# Redesigning a minibinder for a DUF192 protein

The target is a DUF192 domain-containing protein from Pseudomonadota.

Target sequence: MARVLHCSTPAGGLRVKIADSFLTRALGLLVGPPLAQDEALFIAPCSSIHTIGMRYAIDVAFVDRDARVVRVFSQVRAGRIRVARGARAVLELRAGAAARQGLVRGVQLRELAAVLSP

Starting binder sequence: EDELEELIEYFLDYMREMGAPEEEREEFRRLAREVAEDNGEDVDPDATYHIIAAATGAYNEDDIEVDFEELAKNTGSMASAAAILLLMALRSQR

Structure prediction before any mutation:
């Protein structure tokens, strides 16, 4: 079962599931149960995502090697590809959740930094 | 492995939904084998960016936004576009 970390955000907290299977890392939210409003799926290494086959929009936050947000794409519809230069990992969230949590460029998710730099 | 085949079938189903002819689906299977054989080395974190940037002409962007149909037009086929998406999934686990 996926490891879960509780991460502090500017607006509160986020339960972050760490993607730990081949299909979860490859397909993200396309497989498995839907996320709750305070949940996110963390995929590393990753600098790109696609929503091919999704049935709903999602929010996407790319982070660098220090788990600092470098780019946020809100309300990414199905059938889209997003790439963020310099990203080392990505958070996938319910549509609207990135804004609700205050995830903007520069925000650091310190609890995730250890996952990226063991 | 069985999980890789499941991922390949996922992309094949999408190509079928998008109207890809059998010839392009066969070509994707061939390309998918090549992509899977090349996966597993330490790679430049920007490698995916460069592949997509070359395919779309978006070299001056810090990030790239494209849809599948646009990628297929720019690369010349749905098979090529799907192979790039498979590479993305394997290299970045997505």
């Amino acid at each position: 079962m996926a490891r879960v970390l509780h991460c502090s955000t500017p607006a509160g907290g986020l339960r972050v599931k760490i993607a730990d299977s081949f299909l979860t890392r490859a397909l993200g939210l396309l497989v498995g149960p839907p996320l709750a409003q305070d949940e996110a799926l963390f995929i590393a290494p990753c600098s790109s995502i696609h929503t091919i086959g999704m049935r709903y929009a999602i929010d996407v936050a790319f982070v660098d090697r220090d788990a600092r947000v470098v780019r946020v794409f809100s309300q990414v519809r199905a059938g889209r590809i997003r790439v963020a230069r310099g990203a080392r990992a990505v958070l996938e969230l319910r549509a609207g959740a990135a804004a609700r949590q205050g995830l903007v460029r520069g925000v650091q998710l310190r609890e995730l930094a250890a996952v990226l730099s063991p | 492995e069985d999980e890789l085949e499941e991922l390949i079938e996922y992309f094949l189903d999408y190509m079928r939904e998008m109207g890809a002819p059998e010839e392009e689906r066969e070509e994707f299977r061939r390309l998918a084998r090549e992509v899977a054989e090349d996966n597993g080395e330490d790679v430049d974190p920007d490698a995916t960016y460069h592949i997509i940037a070359a395919a779309t002409g978006a070299y001056n962007e810090d990030d790239i936004e494209v849809d599948f149909e646009e990628l297929a037009k720019n690369t010349g086929s749905m098979a090529s576009a799907a192979a790039i998406l498979l590479l993305m999934a394997l290299r970045s686990q997505r």

All structures and outcomes described here are predicted by a model, and none is measured in an experiment.

## Round 1: Tyr49 and Gln93

The binder receives leucine in place of Tyr49 and glutamate in place of Gln93. Computed binding goes down, so the starting sequence remains the working design.

Tyr49, in the binder's third helix, lies against target Val83 and Arg85. Gln93, in its fifth helix, rests on target Arg25 and hydrogen-bonds to it. The swaps remove an aromatic ring and turn a neutral amide into a charged group. The variant cannot be placed reliably on the target, and either change could be responsible.

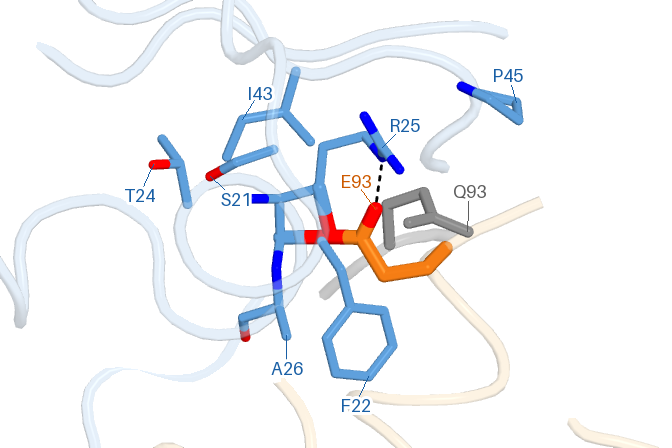
Glutamate in place of binder Gln93 near target Phe22 and Arg25, with the old side chain gray, the new one orange and target residues blue. Each close-up shows one of several predicted models, with close polar atoms joined by dashes; the text goes by what most predictions agree on, which may be fewer bonds.

## Round 2: Leu4 and Asp67

With isoleucine in place of Leu4 and serine in place of Asp67, computed binding goes up. Both swaps enter the working design.

In the first helix, Leu4 only grazes target Phe22, whereas isoleucine, which branches closer to the backbone, packs against the ring. Position 67, on the binder's strand, loses its charge but stays in marginal contact with target Gly79, Arg80 and Ile81. Better coverage of Phe22 is a plausible explanation, although the two effects cannot be separated.

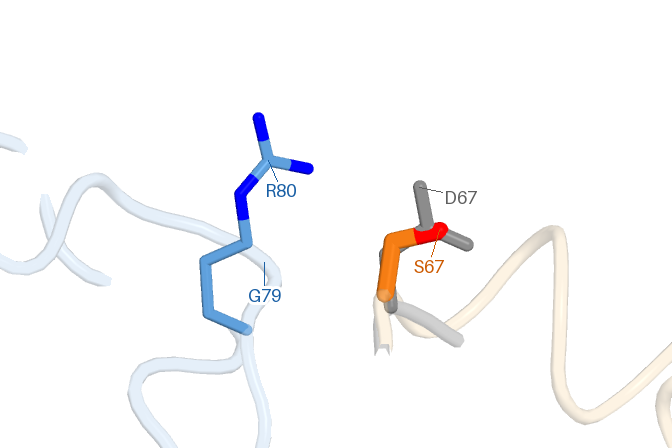
Serine in place of binder Asp67, beside target Gly79 and Arg80.

## Round 3: Asn60

Proline in place of Asn60 leaves computed binding about level, and the swap is not kept.

This loop asparagine has no lasting contact with the target. Proline restricts the loop's motion, and the backbone here now hydrogen-bonds to target Arg85. An added contact does not always bring a predicted gain.

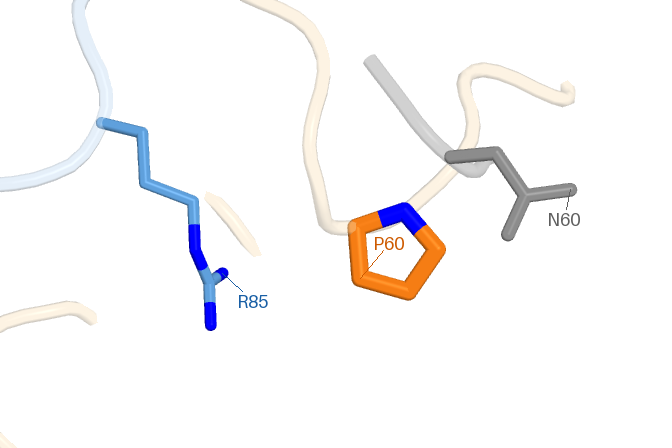
Proline in place of binder Asn60, with target Arg85.

## Round 4: Ile64

The next swap puts valine in place of Ile64. Computed binding drops, and isoleucine stays.

Ile64 belongs to the binder's strand and meets target Val83 through both backbone hydrogen bonding and side-chain packing. Valine only brushes target Ile81, Arg82 and Val83. Elsewhere, binder Pro45 loses target Arg88, while binder Leu7 gains target Leu23. Both side chains suit a strand, so the likely difference is size: one carbon smaller, valine may fit less snugly.

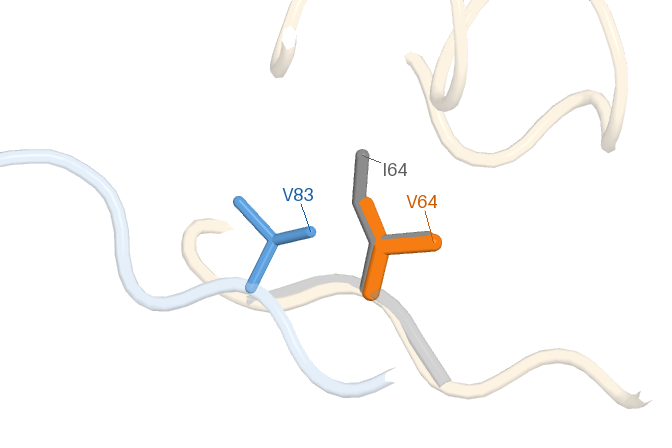
Valine in place of binder Ile64, opposite target Val83.

## Round 5: Glu3 and Pro45

Methionine in place of Glu3, together with threonine in place of Pro45, sends computed binding sharply down. Neither is retained.

Glu3 in the first helix leans on target Phe22, and the binder's Pro45, in a loop, lies against target Arg88. Methionine would ordinarily suit an aromatic neighbor, while losing proline could loosen the loop. With no dependable model of the new complex, the cause remains open.

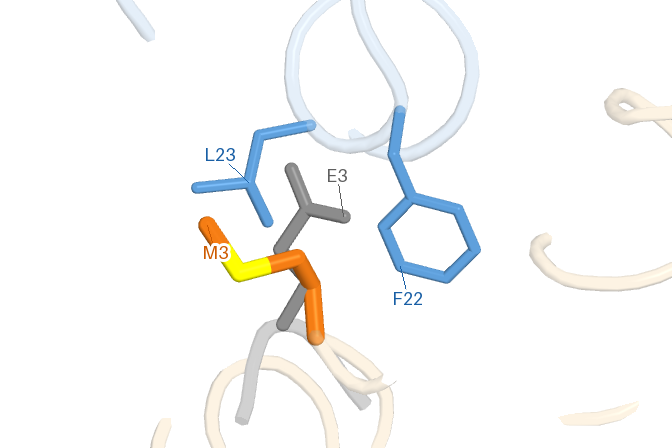
Methionine in place of binder Glu3, near target Phe22 and Leu23.

## Round 6: Tyr10 and Ile64

This variant has phenylalanine in place of Tyr10 and glycine in place of Ile64. Computed binding falls steeply, leaving the working design unchanged.

Tyr10, in the first helix, covers target Leu27 and Leu30 and hydrogen-bonds to the backbone of target Ile52. Phenylalanine keeps the ring but lacks the hydroxyl. Glycine removes the side chain that meets target Val83 and makes the strand more flexible. No clear bound arrangement emerges. Round 4 casts suspicion on the glycine, though the hydroxyl may matter too.

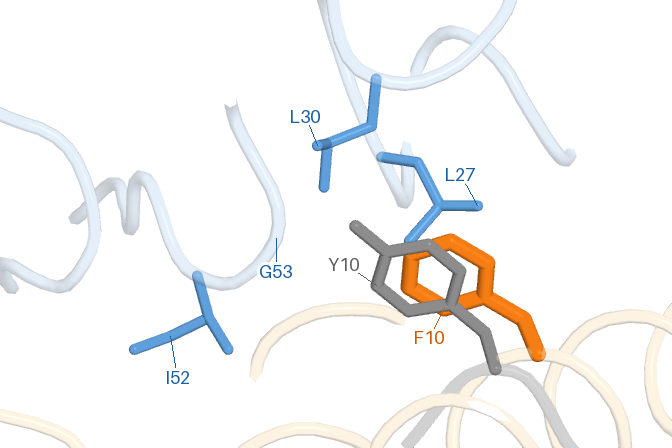
Phenylalanine in place of binder Tyr10, among target Leu27, Leu30, Ile52 and Gly53.

## Round 7: Leu85

Threonine in place of Leu85 raises computed binding and joins the working design.

From the fifth helix, leucine reaches target His50, Ile52 and Ile81. Threonine keeps only His50, while binder Phe11 gains contact with target Ile52. A smaller, partly polar side chain may suit the histidine better and let neighboring residues settle against the target.

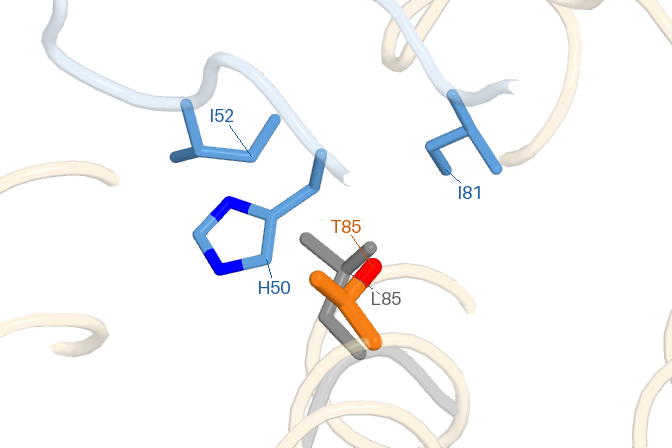
Threonine in place of binder Leu85, with target His50, Ile52 and Ile81.

## Round 8: Pro45 and Glu65

When the binder carries isoleucine in place of Pro45 and methionine in place of Glu65, computed binding goes far down. The pair is discarded.

In the working design, binder Pro45 merely skims target Ser47 and Arg88. Glu65, on the strand, forms salt bridges with target Arg71 and Arg82 and packs against Phe73 and Arg82. Methionine cannot supply that charge pairing, which could explain the loss. However, the variant's placement is uncertain, and it shares the removal of proline with round 5.

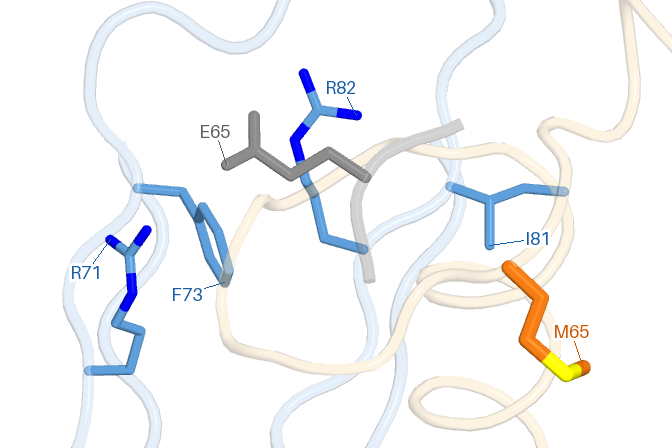
Methionine in place of binder Glu65, overlaid on the earlier design's pose near target Arg71, Phe73 and Arg82.

## Round 9: Tyr49

Leucine in place of Tyr49 is now tried alone. The result is a large fall in computed binding, so tyrosine stays.

The ring that faces target Arg85 gives way to a shorter aliphatic group, and the model finds no convincing way to seat the binder. Here the loss belongs to this swap, suggesting that leucine cannot fill tyrosine's role among these particular neighbors.

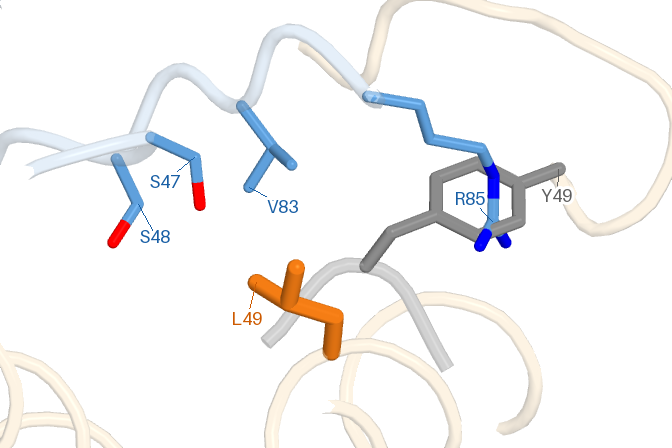
Leucine in place of binder Tyr49, near target Ser47, Ser48, Val83 and Arg85.

## Round 10: Glu6 and Gln93

With leucine in place of Glu6 and isoleucine in place of Gln93, computed binding hardly moves. The working design takes neither.

Glu6 in the first helix rests on target Leu23, which the new leucine scarcely reaches. Ile93 preserves packing against target Phe22 but loses the hydrogen bonds that Gln93 makes with Phe22 and Arg25. Unless the swaps offset each other, those bonds appear dispensable, and extra hydrophobicity here offers little.

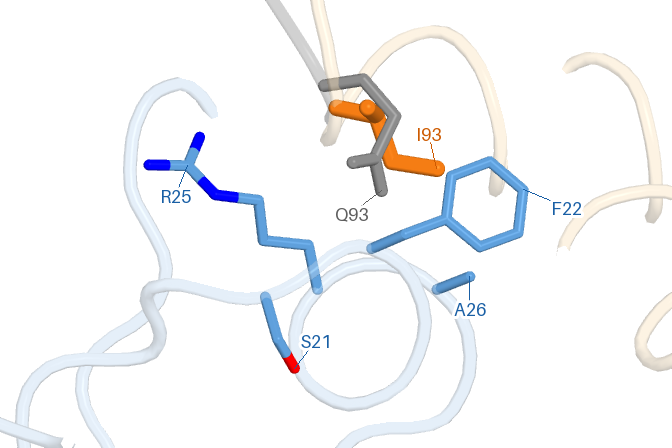
Isoleucine in place of binder Gln93, beside target Phe22 and Arg25.

## Round 11: Asp63

The binder's strand receives alanine in place of Asp63. Computed binding rises, and alanine is carried forward.

The salt bridge to target Arg71 disappears, but packing against Arg71 and Phe73 survives. Binder Asp46 shifts its salt bridge from target Arg85 to Arg88 and hydrogen-bonds to the backbone of target Gly86. Binder Thr85 gains target Ile52, while binder Tyr14 and Met88 lose target Gly53 and Ile49, respectively. The aspartate's charge may be redundant with Glu65 nearby, and removing it may allow a better overall fit.

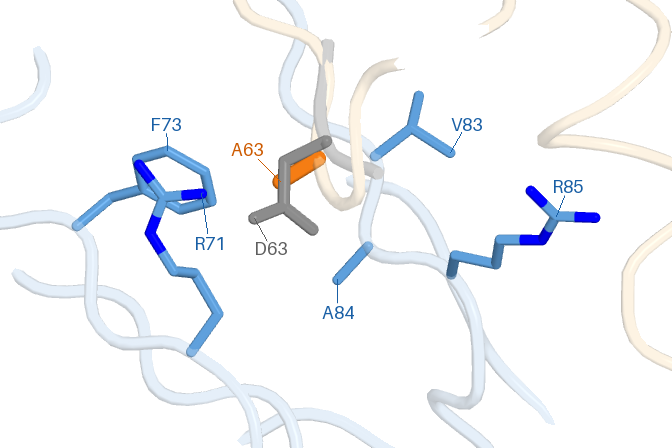
Alanine in place of binder Asp63, near target Arg71, Phe73 and Ala84.

## Round 12: Ala89

Putting threonine in place of Ala89 moves computed binding up, and the working design adopts it.

Both residues pack from the fifth helix against target Ala26. The new contacts arise elsewhere: binder Thr48 hydrogen-bonds to target Ser47, binder Thr85 reaches target Ile81, and the backbone of binder Ser92 pairs with that of target Cys46. The modest added bulk may settle the binder against the target loop carrying Cys46 and Ser47.

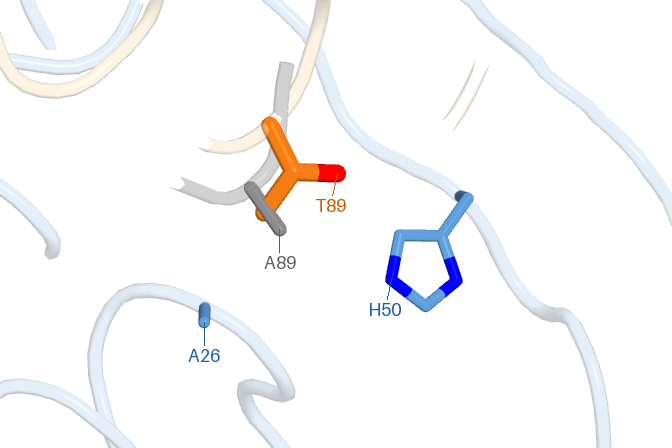
Threonine in place of binder Ala89, with target Ala26 and His50.

## Round 13: Glu3 and Val66

Threonine in place of Glu3 is combined with leucine in place of Val66. Computed binding declines, and both are set aside.

Thr3 still meets target Phe22. On the strand, Leu66 keeps valine's backbone pairing and packing with target Ile81 and adds a backbone hydrogen bond to Arg82. Binder Tyr49 gains target Val83 and binder Met88 gains target His50, but binder Thr85 loses Ile81. Leucine may crowd that area, though the contacts do not clearly explain the decline.

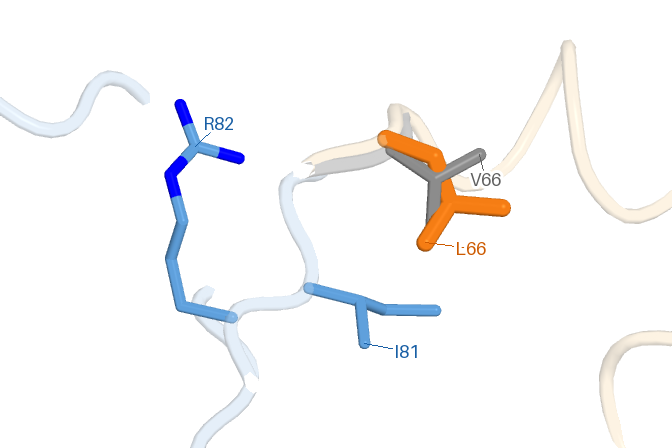
Leucine in place of binder Val66, alongside target Ile81 and Arg82.

## Round 14: Tyr49 and Ile52

The binder's third helix takes leucine in place of Tyr49 and leucine in place of Ile52. Computed binding goes up, and both are kept.

Tyr49 packs only against target Arg85, whereas Leu49 also reaches Val83. Binder position 52 gives up target Ile81 but holds Val83. Target Arg85 gains a hydrogen bond with the backbone of binder Glu61 and a salt bridge with binder Asp62. Binder Met88 trades packing on target Ser48 for a backbone hydrogen bond, while binder Ala63 and Thr85 lose target Phe73 and Ile81, respectively.

The contrast with round 9 shows that Leu49 depends on context. Leu52, a helical turn away, may accommodate it, but Ala63 and Thr89 are also new since that round.

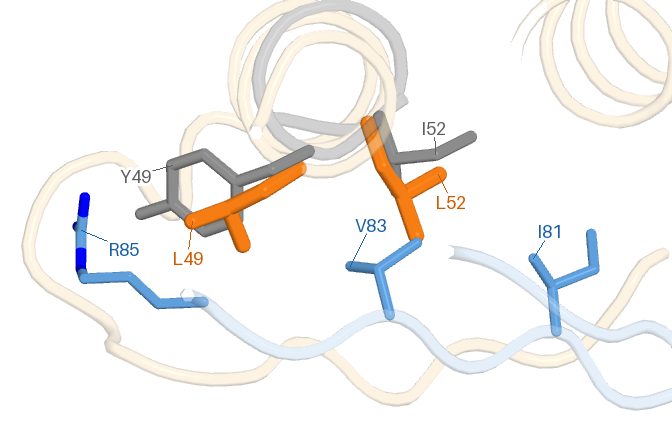
Leucines in place of binder Tyr49 and Ile52, facing target Ile81, Val83 and Arg85.

## Round 15: Thr48

Alanine in place of Thr48 lowers computed binding, so the working design keeps threonine.

From the third helix, Thr48 hydrogen-bonds to the backbone and side chain of target Ser47 and rests against Ser48. Alanine has no hydroxyl and makes only glancing contact. Binder Tyr10, Ala63 and Met88 also lose contacts with target Ile52, Arg71 and Ser48, respectively. The target's serine loop appears to favor a polar partner.

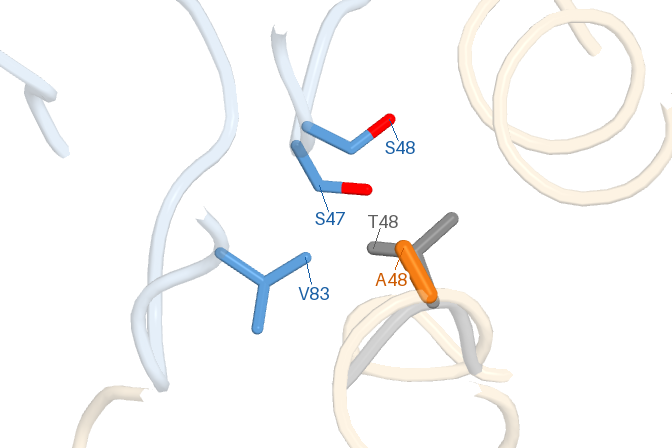
Alanine in place of binder Thr48, near target Ser47, Ser48 and Val83.

## Round 16: Tyr14 and Thr89

With threonine in place of Tyr14 and arginine in place of Thr89, computed binding plunges. Neither swap goes forward.

Tyr14, in the first helix, covers target Ile52 and Gly53, while Thr89 sits against target Ala26. One swap removes a broad ring, and the other puts a long, charged chain where small residues fit. Either could disrupt the interface, and the predicted complex is too uncertain to tell which.

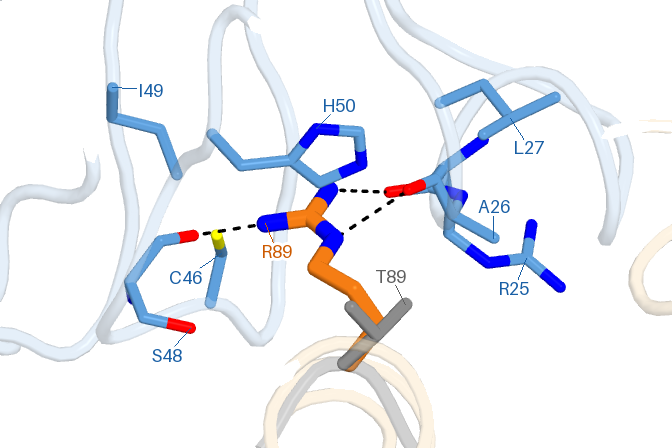
Arginine in place of binder Thr89, near target Ala26, Cys46, Ser48 and His50.

## Round 17: Leu7

The first helix receives phenylalanine in place of Leu7. Computed binding goes down, and leucine remains.

Leu7 nestles among target Phe22, Ala26 and Leu27. Phenylalanine keeps the latter two but exchanges Phe22 for His50. Although binder Glu3 gains target Leu23, binder Tyr10 and Thr85 both stop packing against target Ile52. The larger ring probably displaces useful neighbors.

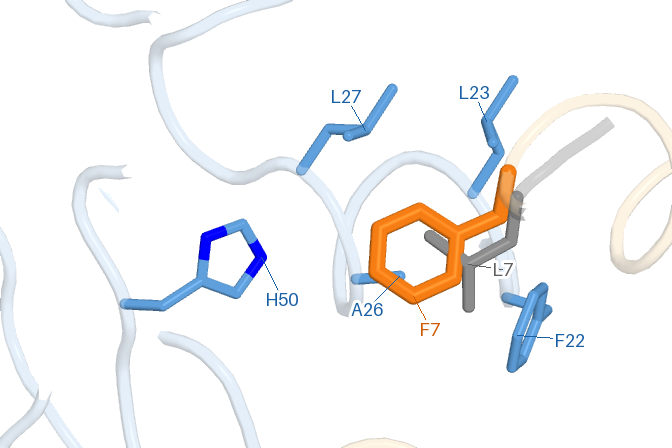
Phenylalanine in place of binder Leu7, among target Phe22, Ala26, Leu27 and His50.

## Round 18: Ile64

Valine in place of Ile64 is tried on the updated working design. As in round 4, computed binding falls and isoleucine is retained.

This time valine preserves both backbone pairing and packing with target Val83. Binder Leu52 gains target Ile81, while binder Ala63 loses target Arg71. These small shifts explain little, but the repeated result suggests that isoleucine's extra carbon improves the fit.

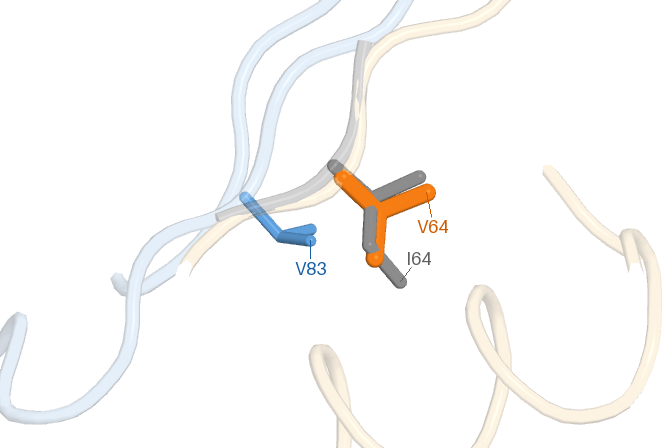
Valine in place of binder Ile64, next to target Val83.

## The resulting design

The best design overall comes from round 14. It carries Ile4, Leu49, Leu52, Ala63, Ser67, Thr85 and Thr89, its computed binding is far above that of the start, and its interface is predicted with confidence.

Final binder sequence: EDEIEELIEYFLDYMREMGAPEEEREEFRRLAREVAEDNGEDVDPDATLHILAAATGAYNEDAIEVSFEELAKNTGSMASAAAITLLMTLRSQR

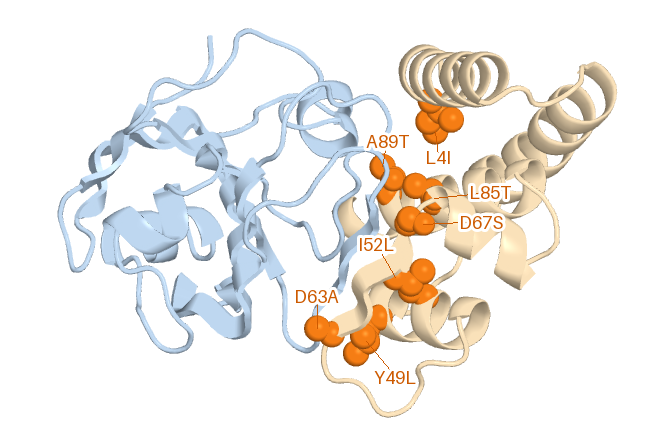
The final complex, with the target pale blue, the binder pale orange and side chains that differ from the start as orange spheres.

## What the target wants from a binder

The predictions favor a binder strand that pairs with the backbone of target Ile81 and Val83, carrying Val66 and, in preference to valine, Ile64. Acidic binder residues at 46, 62 and 65 meet the surrounding target arginines, yet alanine outperforms aspartate at 63, so not every salt bridge is worth keeping.

Target Phe22, Ala26, Leu27, Leu30 and Ile52 call for hydrophobic cover, supplied by binder Ile4, Leu7 and the rings of Tyr10, Phe11 and Tyr14. Threonine is favored at binder position 48 for hydrogen bonding to target Ser47, at 85 beside target His50, and at 89 against target Ala26. Leucines at binder positions 49 and 52 serve well together against target Val83, although Leu49 alone fares badly in an earlier setting.

The predictions argue against shrinking binder Ile64, replacing Thr48 with alanine or enlarging Leu7 to phenylalanine. More tentatively, because the evidence comes from paired swaps, they discourage replacing binder Pro45, Tyr10 or Tyr14, neutralizing Glu65, or putting a long, charged side chain at 89.